The target is a protein containing a UBP-type domain. The site bound in these models combines strand residues, among them a tryptophan and a tyrosine, with nearby loops and the N-terminus. All structures and outcomes described here are computational predictions, and none is an experimental measurement.

Target sequence: MIKADCVHVSTVREVAPRSEVCEACAREGSTSLALRVCMECGHVGCCDSSPKRHARRHFEETGHPIIIPLVENPNWRWCYIDDTYI

Starting binder, a 121-residue nanobody: EVQLVESGGRLVRTGGSLRLSCAASGFTSSIKDMGWFRQAPGKEREVVAAILIRSGSTWHADFVKGRFTISRDNAKNTVYLQMNSLKPEDTAVYYCAANLRPRPGFDFDYWGQGTQVTVSS

The predicted pose of the binder on its target:
Amino acid sequence: MIKADCVHVSTVREVAPRSEVCEACAREGSTSLALRVCMECGHVGCCDSSPKRHARRHFEETGHPIIIPLVENPNWRWCYIDDTYI
Amino acid sequence: EVQLVESGGRLVRTGGSLRLSCAASGFTSSIKDMGWFRQAPGKEREVVAAILIRSGSTWHADFVKGRFTISRDNAKNTVYLQMNSLKPEDTAVYYCAANLRPRPGFDFDYWGQGTQVTVSS
Repeated sequence: MIKADCVHVSTVREVAPRSEVCEACAREGSTSLALRVCMECGHVGCCDSSPKRHARRHFEETGHPIIIPLVENPNWRWCYIDDTYI
Repeated sequence: EVQLVESGGRLVRTGGSLRLSCAASGFTSSIKDMGWFRQAPGKEREVVAAILIRSGSTWHADFVKGRFTISRDNAKNTVYLQMNSLKPEDTAVYYCAANLRPRPGFDFDYWGQGTQVTVSS
């Protein structure tokens, strides 16, 4: 059962990923292990296990709290504010 | 230094049920989330279910929805996977995993050695 009481789901929009890669990793020459899509603006950043953690940095810079995986199965959503799957 | 030990894997017939257990030891008060994964021969390891320890919130993969349930005994530092309506494609080594900080993507720091589940037709 997915916990549905996260108030931040209201920030989710119908957005397309802005990129197929973590563009910040490409600019910095860093490794992306997996990619996350910001559900407010479509930013694509590398995951928490990647050296630079650009998806988390995007959250820290913008406050946009909800991500999904770009291509991974299974399908999930995460809220950085509540630190949970939604 | 968290140690995870799975148990309960065995041979069962199609349609059967099985409960796996994962006992945690070591710095167990620091565990923030736990999950179950499986790996079938020739396939990549895949997440089955996860539980966030503080909230009790759970997540289950679509391929097990309605058949498997992750749960926790708070008093025993033990997480369970109840598996119902088992199919031959559920045959795999099942692994327990844990994190000391919640983070997205089912990328866990600590792993058990696994327990074999075999579902015969």

Numbering is sequential along each chain, rather than by an antibody scheme. In the binder's CDR3, Pro102, Pro104 and Phe106 cover a largely hydrophobic target patch of Ile67, Pro74, Trp76, Trp78 and Tyr85. CDR2 meets target Thr84, Tyr85 and the N-terminus. Each variant is made from, and compared with, the best design so far, called the template.

## Variant 1: Pro102Trp

Pro102Trp, in CDR3, is disfavored by the calculation. Proline rests against target Trp78 and Asp83. The tryptophan variant has no reliable binding geometry, leaving the cause unresolved.

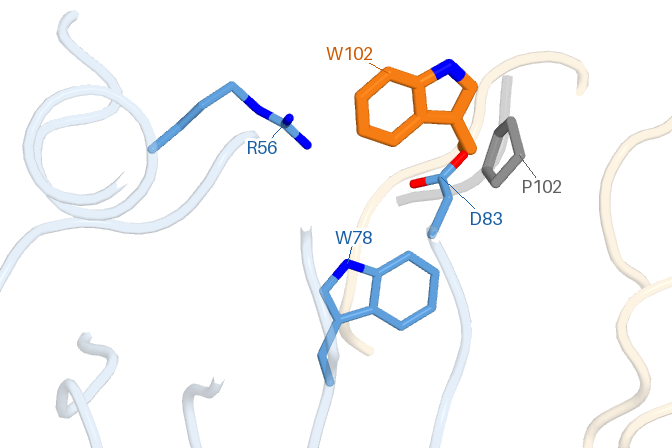
Pro102Trp, with the old side chain gray, the new one orange, and target Arg56, Trp78 and Asp83 blue. These views use one predicted model apiece and draw its polar contacts as dashes; the text counts only contacts that most of the models share.

## Variant 2: Leu52Val and Gly105Tyr

With Leu52Val in CDR2 and Gly105Tyr in CDR3, computed binding goes down sharply. In the template, leucine contacts target Thr84, and the glycine backbone hydrogen-bonds to target Tyr85. The variant cannot be placed confidently, and either lost packing or crowding could be responsible.

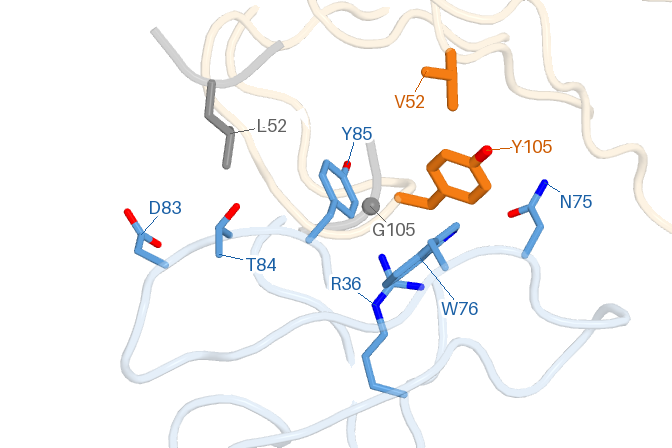
Leu52Val and Gly105Tyr near target Trp76, Thr84 and Tyr85.

## Variant 3: Pro102Glu and Asp107Phe

The CDR3 pair Pro102Glu and Asp107Phe is strongly disfavored. It puts a charge where proline met target Trp78 and removes the carboxylate that hydrogen-bonded to target Ser49. No dependable complex emerges, and the two effects cannot be separated.

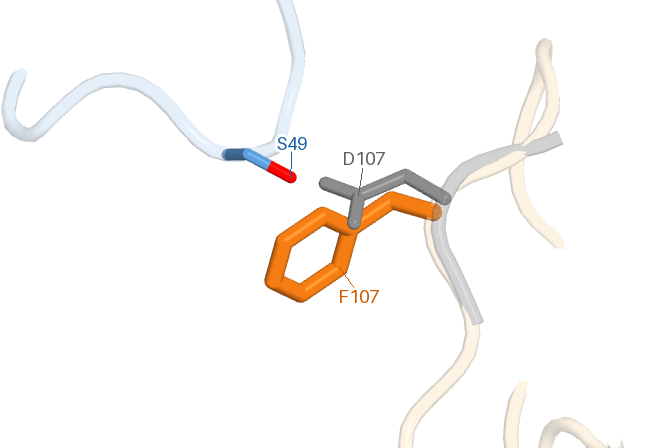
Asp107Phe beside target Ser49, with the variant superimposed on the template's pose.

## Variant 4: Ser57Gln

Ser57Gln, in CDR2, leaves computed binding essentially unchanged. Glutamine keeps serine's contact with target Lys3, reaches Ile2, and hydrogen-bonds to Thr84 and the Tyr85 backbone. Binder Arg54 also gains a hydrogen bond to the target Asp82 backbone. The cost of stripping water from these polar groups may offset the new bonds. The template is retained.

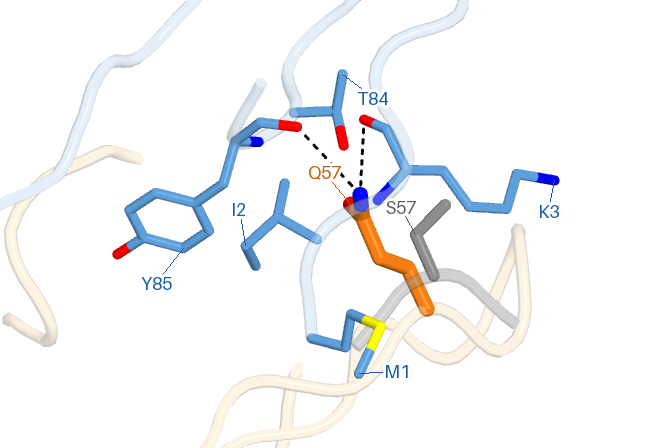
Ser57Gln with target Ile2, Lys3, Thr84 and Tyr85.

## Variant 5: Gly105Phe

The calculation strongly disfavors Gly105Phe. No trustworthy pose results, but glycine's backbone hydrogen bond to target Tyr85 suggests a close approach that leaves little room for a ring.

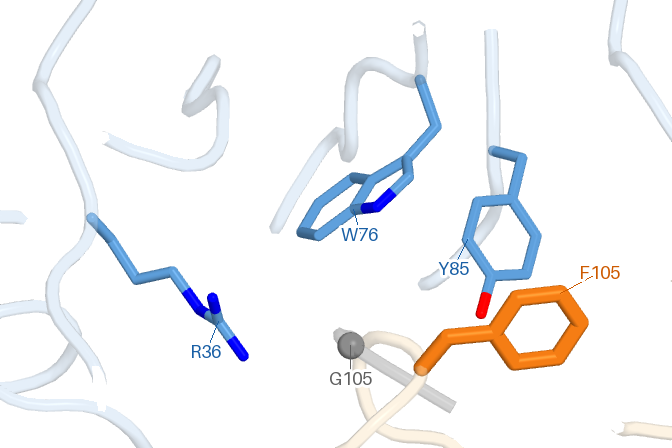
Gly105Phe near target Arg36, Trp76 and Tyr85.

## Variant 6: Leu52Met

Computed binding goes up with Leu52Met. Whereas leucine packs only against target Thr84, methionine also reaches Trp78 and Tyr85. Its longer, unbranched side chain probably adapts better to these aromatic surfaces. This variant becomes the template.

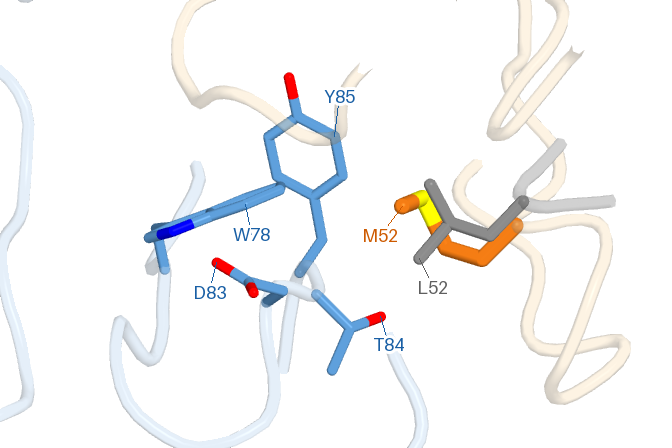
Leu52Met with target Trp78, Thr84 and Tyr85.

## Variant 7: Pro104Phe

Pro104Phe, in CDR3, sends computed binding far down. Proline nestles among target Ile67, Trp76 and Trp78, while the variant's placement is uncertain. Phenylalanine is also hydrophobic, so excess size or lost backbone restraint is a plausible cause.

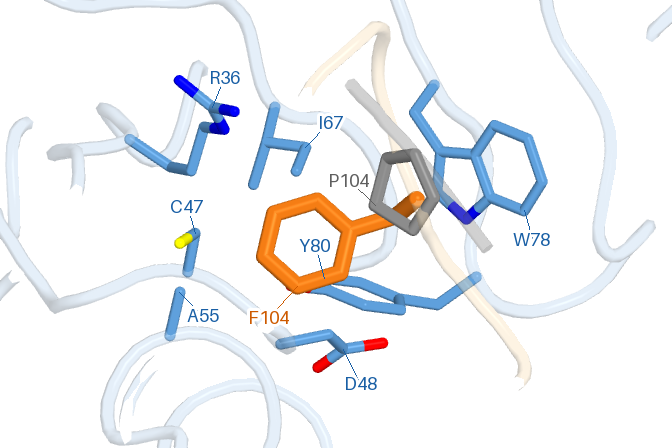
Pro104Phe near target Arg36, Asp48, Ile67 and Trp78.

## Variant 8: Met52Asn and Arg103Ser

Together, Met52Asn in CDR2 and Arg103Ser in CDR3 are disfavored. Asparagine gives up methionine's packing and only grazes target Asp83 and Thr84. Serine hydrogen-bonds to target Asp48, which arginine had hardly reached, while binder Arg101 comes close to the similarly charged target Arg53. Lost packing and repulsion may outweigh the new bond, although neither replacement is tested alone.

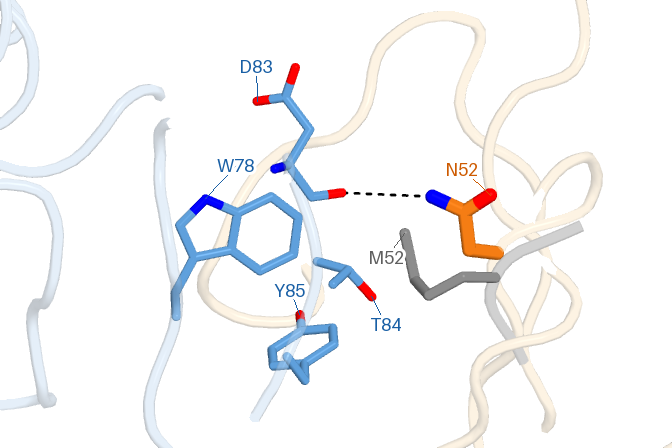
Met52Asn with target Trp78, Asp83, Thr84 and Tyr85.

## Variant 9: Met52Tyr

Met52Tyr is heavily disfavored. The calculation finds no convincing complex, perhaps because a rigid ring cannot follow methionine's path between target Trp78, Thr84 and Tyr85.

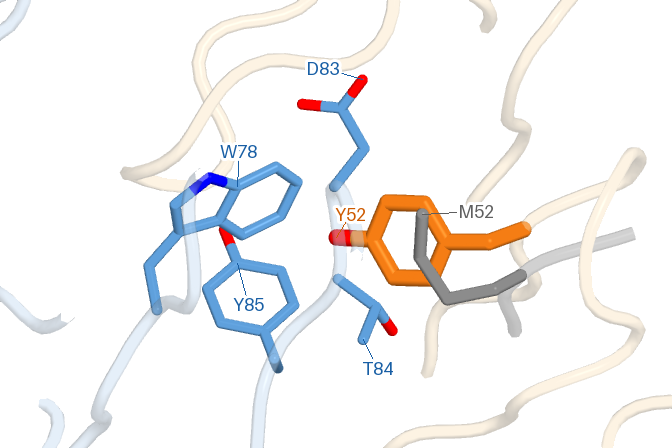
Met52Tyr beside target Trp78, Thr84 and Tyr85.

## Variant 10: Pro102Arg

With Pro102Arg, computed binding goes down. Arginine keeps the contact with target Trp78 and trades packing against Asp83 for a hydrogen bond to its backbone. Binder Phe106, however, loses contact with target Pro74, suggesting that the change disturbs the loop farther along.

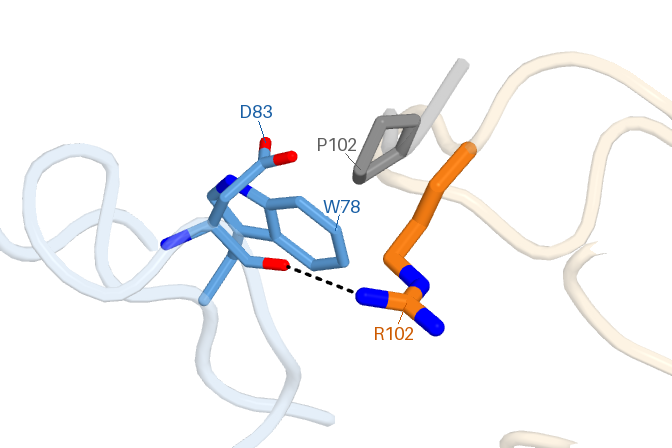
Pro102Arg with target Trp78 and Asp83.

## Variant 11: Gly105Glu

Computed binding drops steeply with Gly105Glu. The model is too uncertain to show whether the backbone bond to target Tyr85 survives. Since acidic and aromatic replacements fare alike, the position probably depends on glycine's small size or backbone freedom.

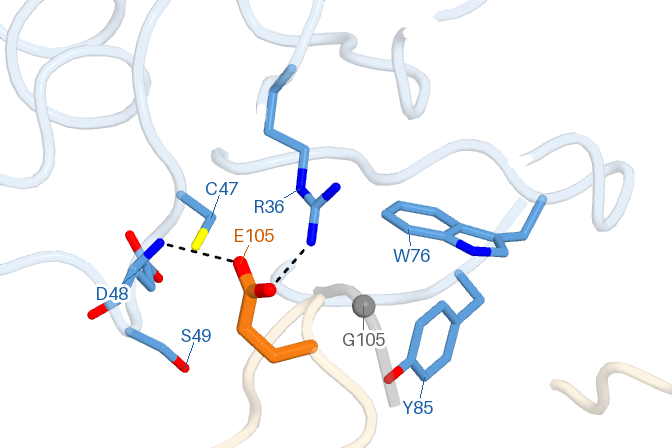
Gly105Glu near target Arg36, Asp48, Trp76 and Tyr85.

## Variant 12: Pro104Ile

Pro104Ile is strongly disfavored by the calculation. No reliable arrangement replaces proline's fit against target Ile67, Trp76 and Trp78, again suggesting that hydrophobicity alone is insufficient here.

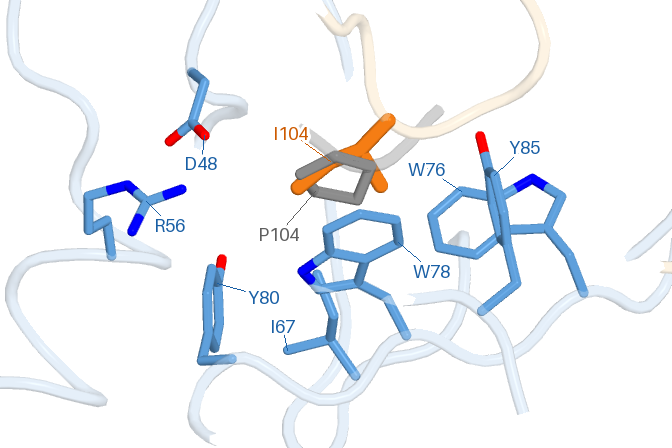
Pro104Ile with target Ile67, Trp76 and Trp78.

## Variant 13: Ser57Ile

The calculation favors Ser57Ile. In the current template, serine only brushes target Thr84, whereas isoleucine packs against Lys3, Ala4 and Thr84. Burying their nonpolar parts apparently outweighs a lost contact between binder Trp59 and target Ile2. The template now carries Met52 and Ile57.

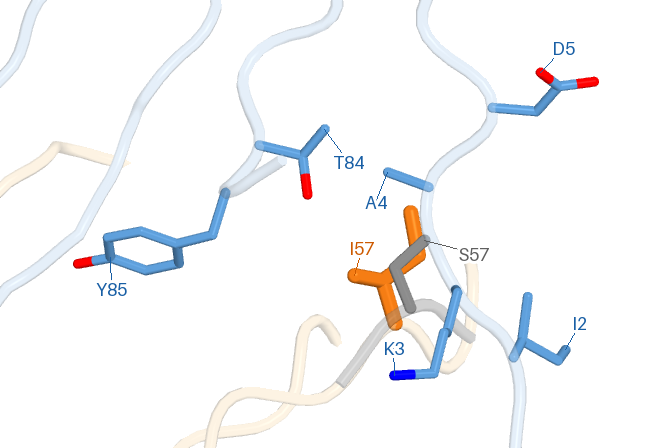
Ser57Ile among target Ile2, Lys3, Ala4 and Thr84.

## Variant 14: Pro104Val

Pro104Val lowers computed binding. Valine keeps proline's contacts with target Trp76 and Trp78 but loses Ile67. Target Tyr85 exchanges its hydrogen bonds to the backbones of binder Gly105 and Phe106 for bonds to those of Ile51 and Met52, and gains contact with binder Ala50. Binder Ile57 also loses target Thr84. Even a compact substitute thus appears to rearrange the interface, though at less cost than larger ones.

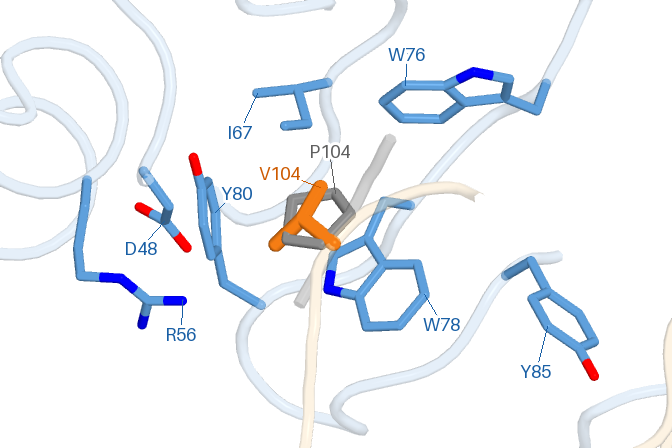
Pro104Val with target Ile67, Trp76, Trp78 and Tyr85.

## Variant 15: Pro102Trp and Asp107Glu

When Pro102Trp is combined with Asp107Glu, computed binding goes up. Tryptophan preserves the packing against target Trp78 and Asp83 and adds a hydrogen bond to Asp83. Glutamate, one methylene longer than aspartate, keeps the bond to target Ser49 and forms a salt bridge with Arg36. Binder Arg103 gains a hydrogen bond to target Ser49, and binder Pro104 gains a backbone bond to target Arg36 while losing Ile67.

Pro102Trp alone is disfavored in the starting design, so its effect may depend on Glu107 or the intervening CDR2 replacements. Asp107Glu is not tested alone, and the gain belongs to the pair. Both enter the template.

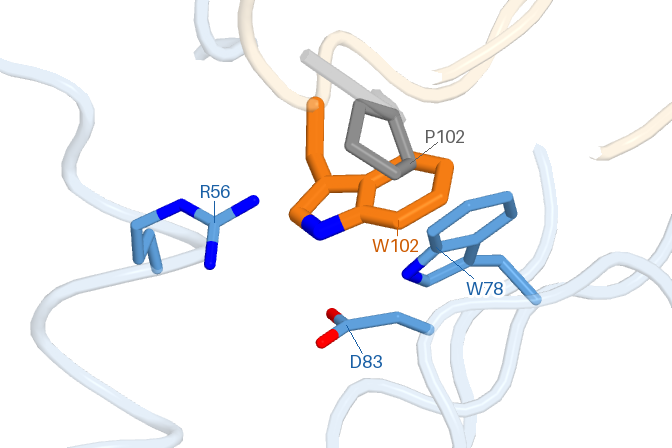
Pro102Trp with target Arg56, Trp78 and Asp83.

## Variant 16: Gly56Ile and Arg103Val

Gly56Ile in CDR2 with Arg103Val in CDR3 is strongly disfavored. Glycine makes only glancing contact with target Ile2, while arginine lies against target Asp48 and Ser49 and hydrogen-bonds to the latter. Valine's side chain cannot supply that bond, and isoleucine might strain CDR2, but without a credible pose the cause remains open.

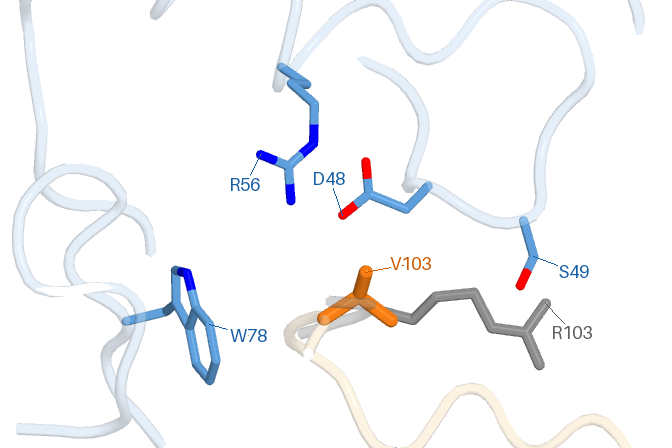
Arg103Val near target Asp48, Ser49, Arg56 and Trp78.

## Variant 17: Met52Arg

Met52Arg brings a large fall in computed binding. The variant is not confidently positioned, and its long, charged side chain probably suits target Trp78, Thr84 and Tyr85 less well than nonpolar methionine does.

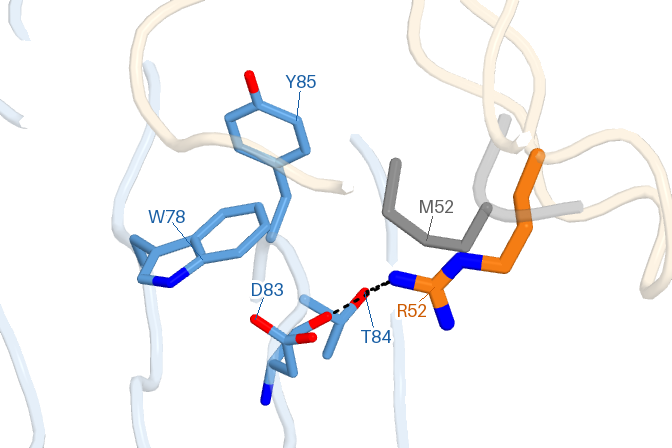
Met52Arg beside target Trp78, Asp83, Thr84 and Tyr85.

## Variant 18: Pro104Phe

On the current template, Pro104Phe is again heavily disfavored. Proline now contacts target Asp48, Trp76 and Trp78, and its backbone hydrogen-bonds to Arg36. The variant yields no dependable structure, suggesting that the neighboring replacements have not made room for phenylalanine.

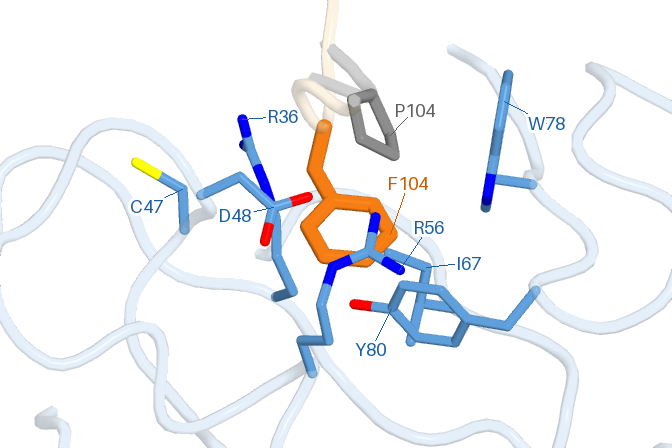
Pro104Phe near target Arg36, Asp48 and Trp78, with the variant superimposed on the template's pose.

## The resulting design

The best design carries Leu52Met, Ser57Ile, Pro102Trp and Asp107Glu. The calculation strongly favors it over the start, and its interface is predicted with moderate confidence.

Final sequence: EVQLVESGGRLVRTGGSLRLSCAASGFTSSIKDMGWFRQAPGKEREVVAAIMIRSGITWHADFVKGRFTISRDNAKNTVYLQMNSLKPEDTAVYYCAANLRWRPGFEFDYWGQGTQVTVSS

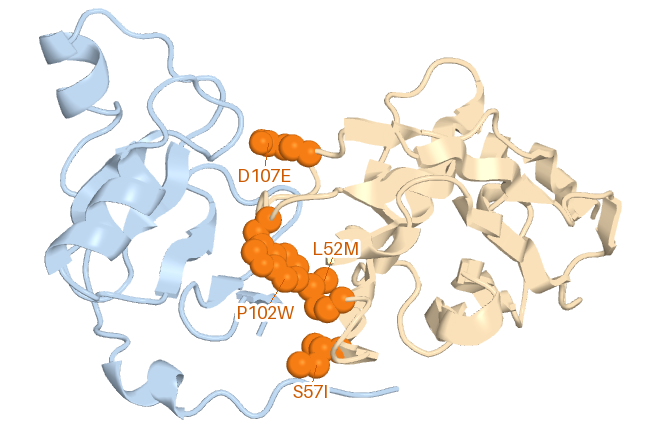
The final complex, with the target pale blue, the binder pale orange, and side chains that differ from the start as orange spheres.

The predictions favor a binder that covers target Trp76, Trp78 and Tyr85 with a closely fitted CDR3 segment: proline at 104, glycine at 105 and Phe106, which is never varied. In CDR2, they favor flexible, nonpolar methionine at 52 and hydrophobic isoleucine at 57. Around this core, binder Trp102 and Glu107 are favored together, engaging target Asp83, Arg36 and Ser49, with binder Arg103 also bonding to Ser49.

The predictions argue against adding a side chain at binder position 105, exchanging Pro104 even for other hydrophobic residues, placing an aromatic or charged residue at 52, or introducing charge at 102. Extra hydrogen bonds do not by themselves ensure higher computed binding, and they appear most useful when the packing against the target's aromatic residues is preserved.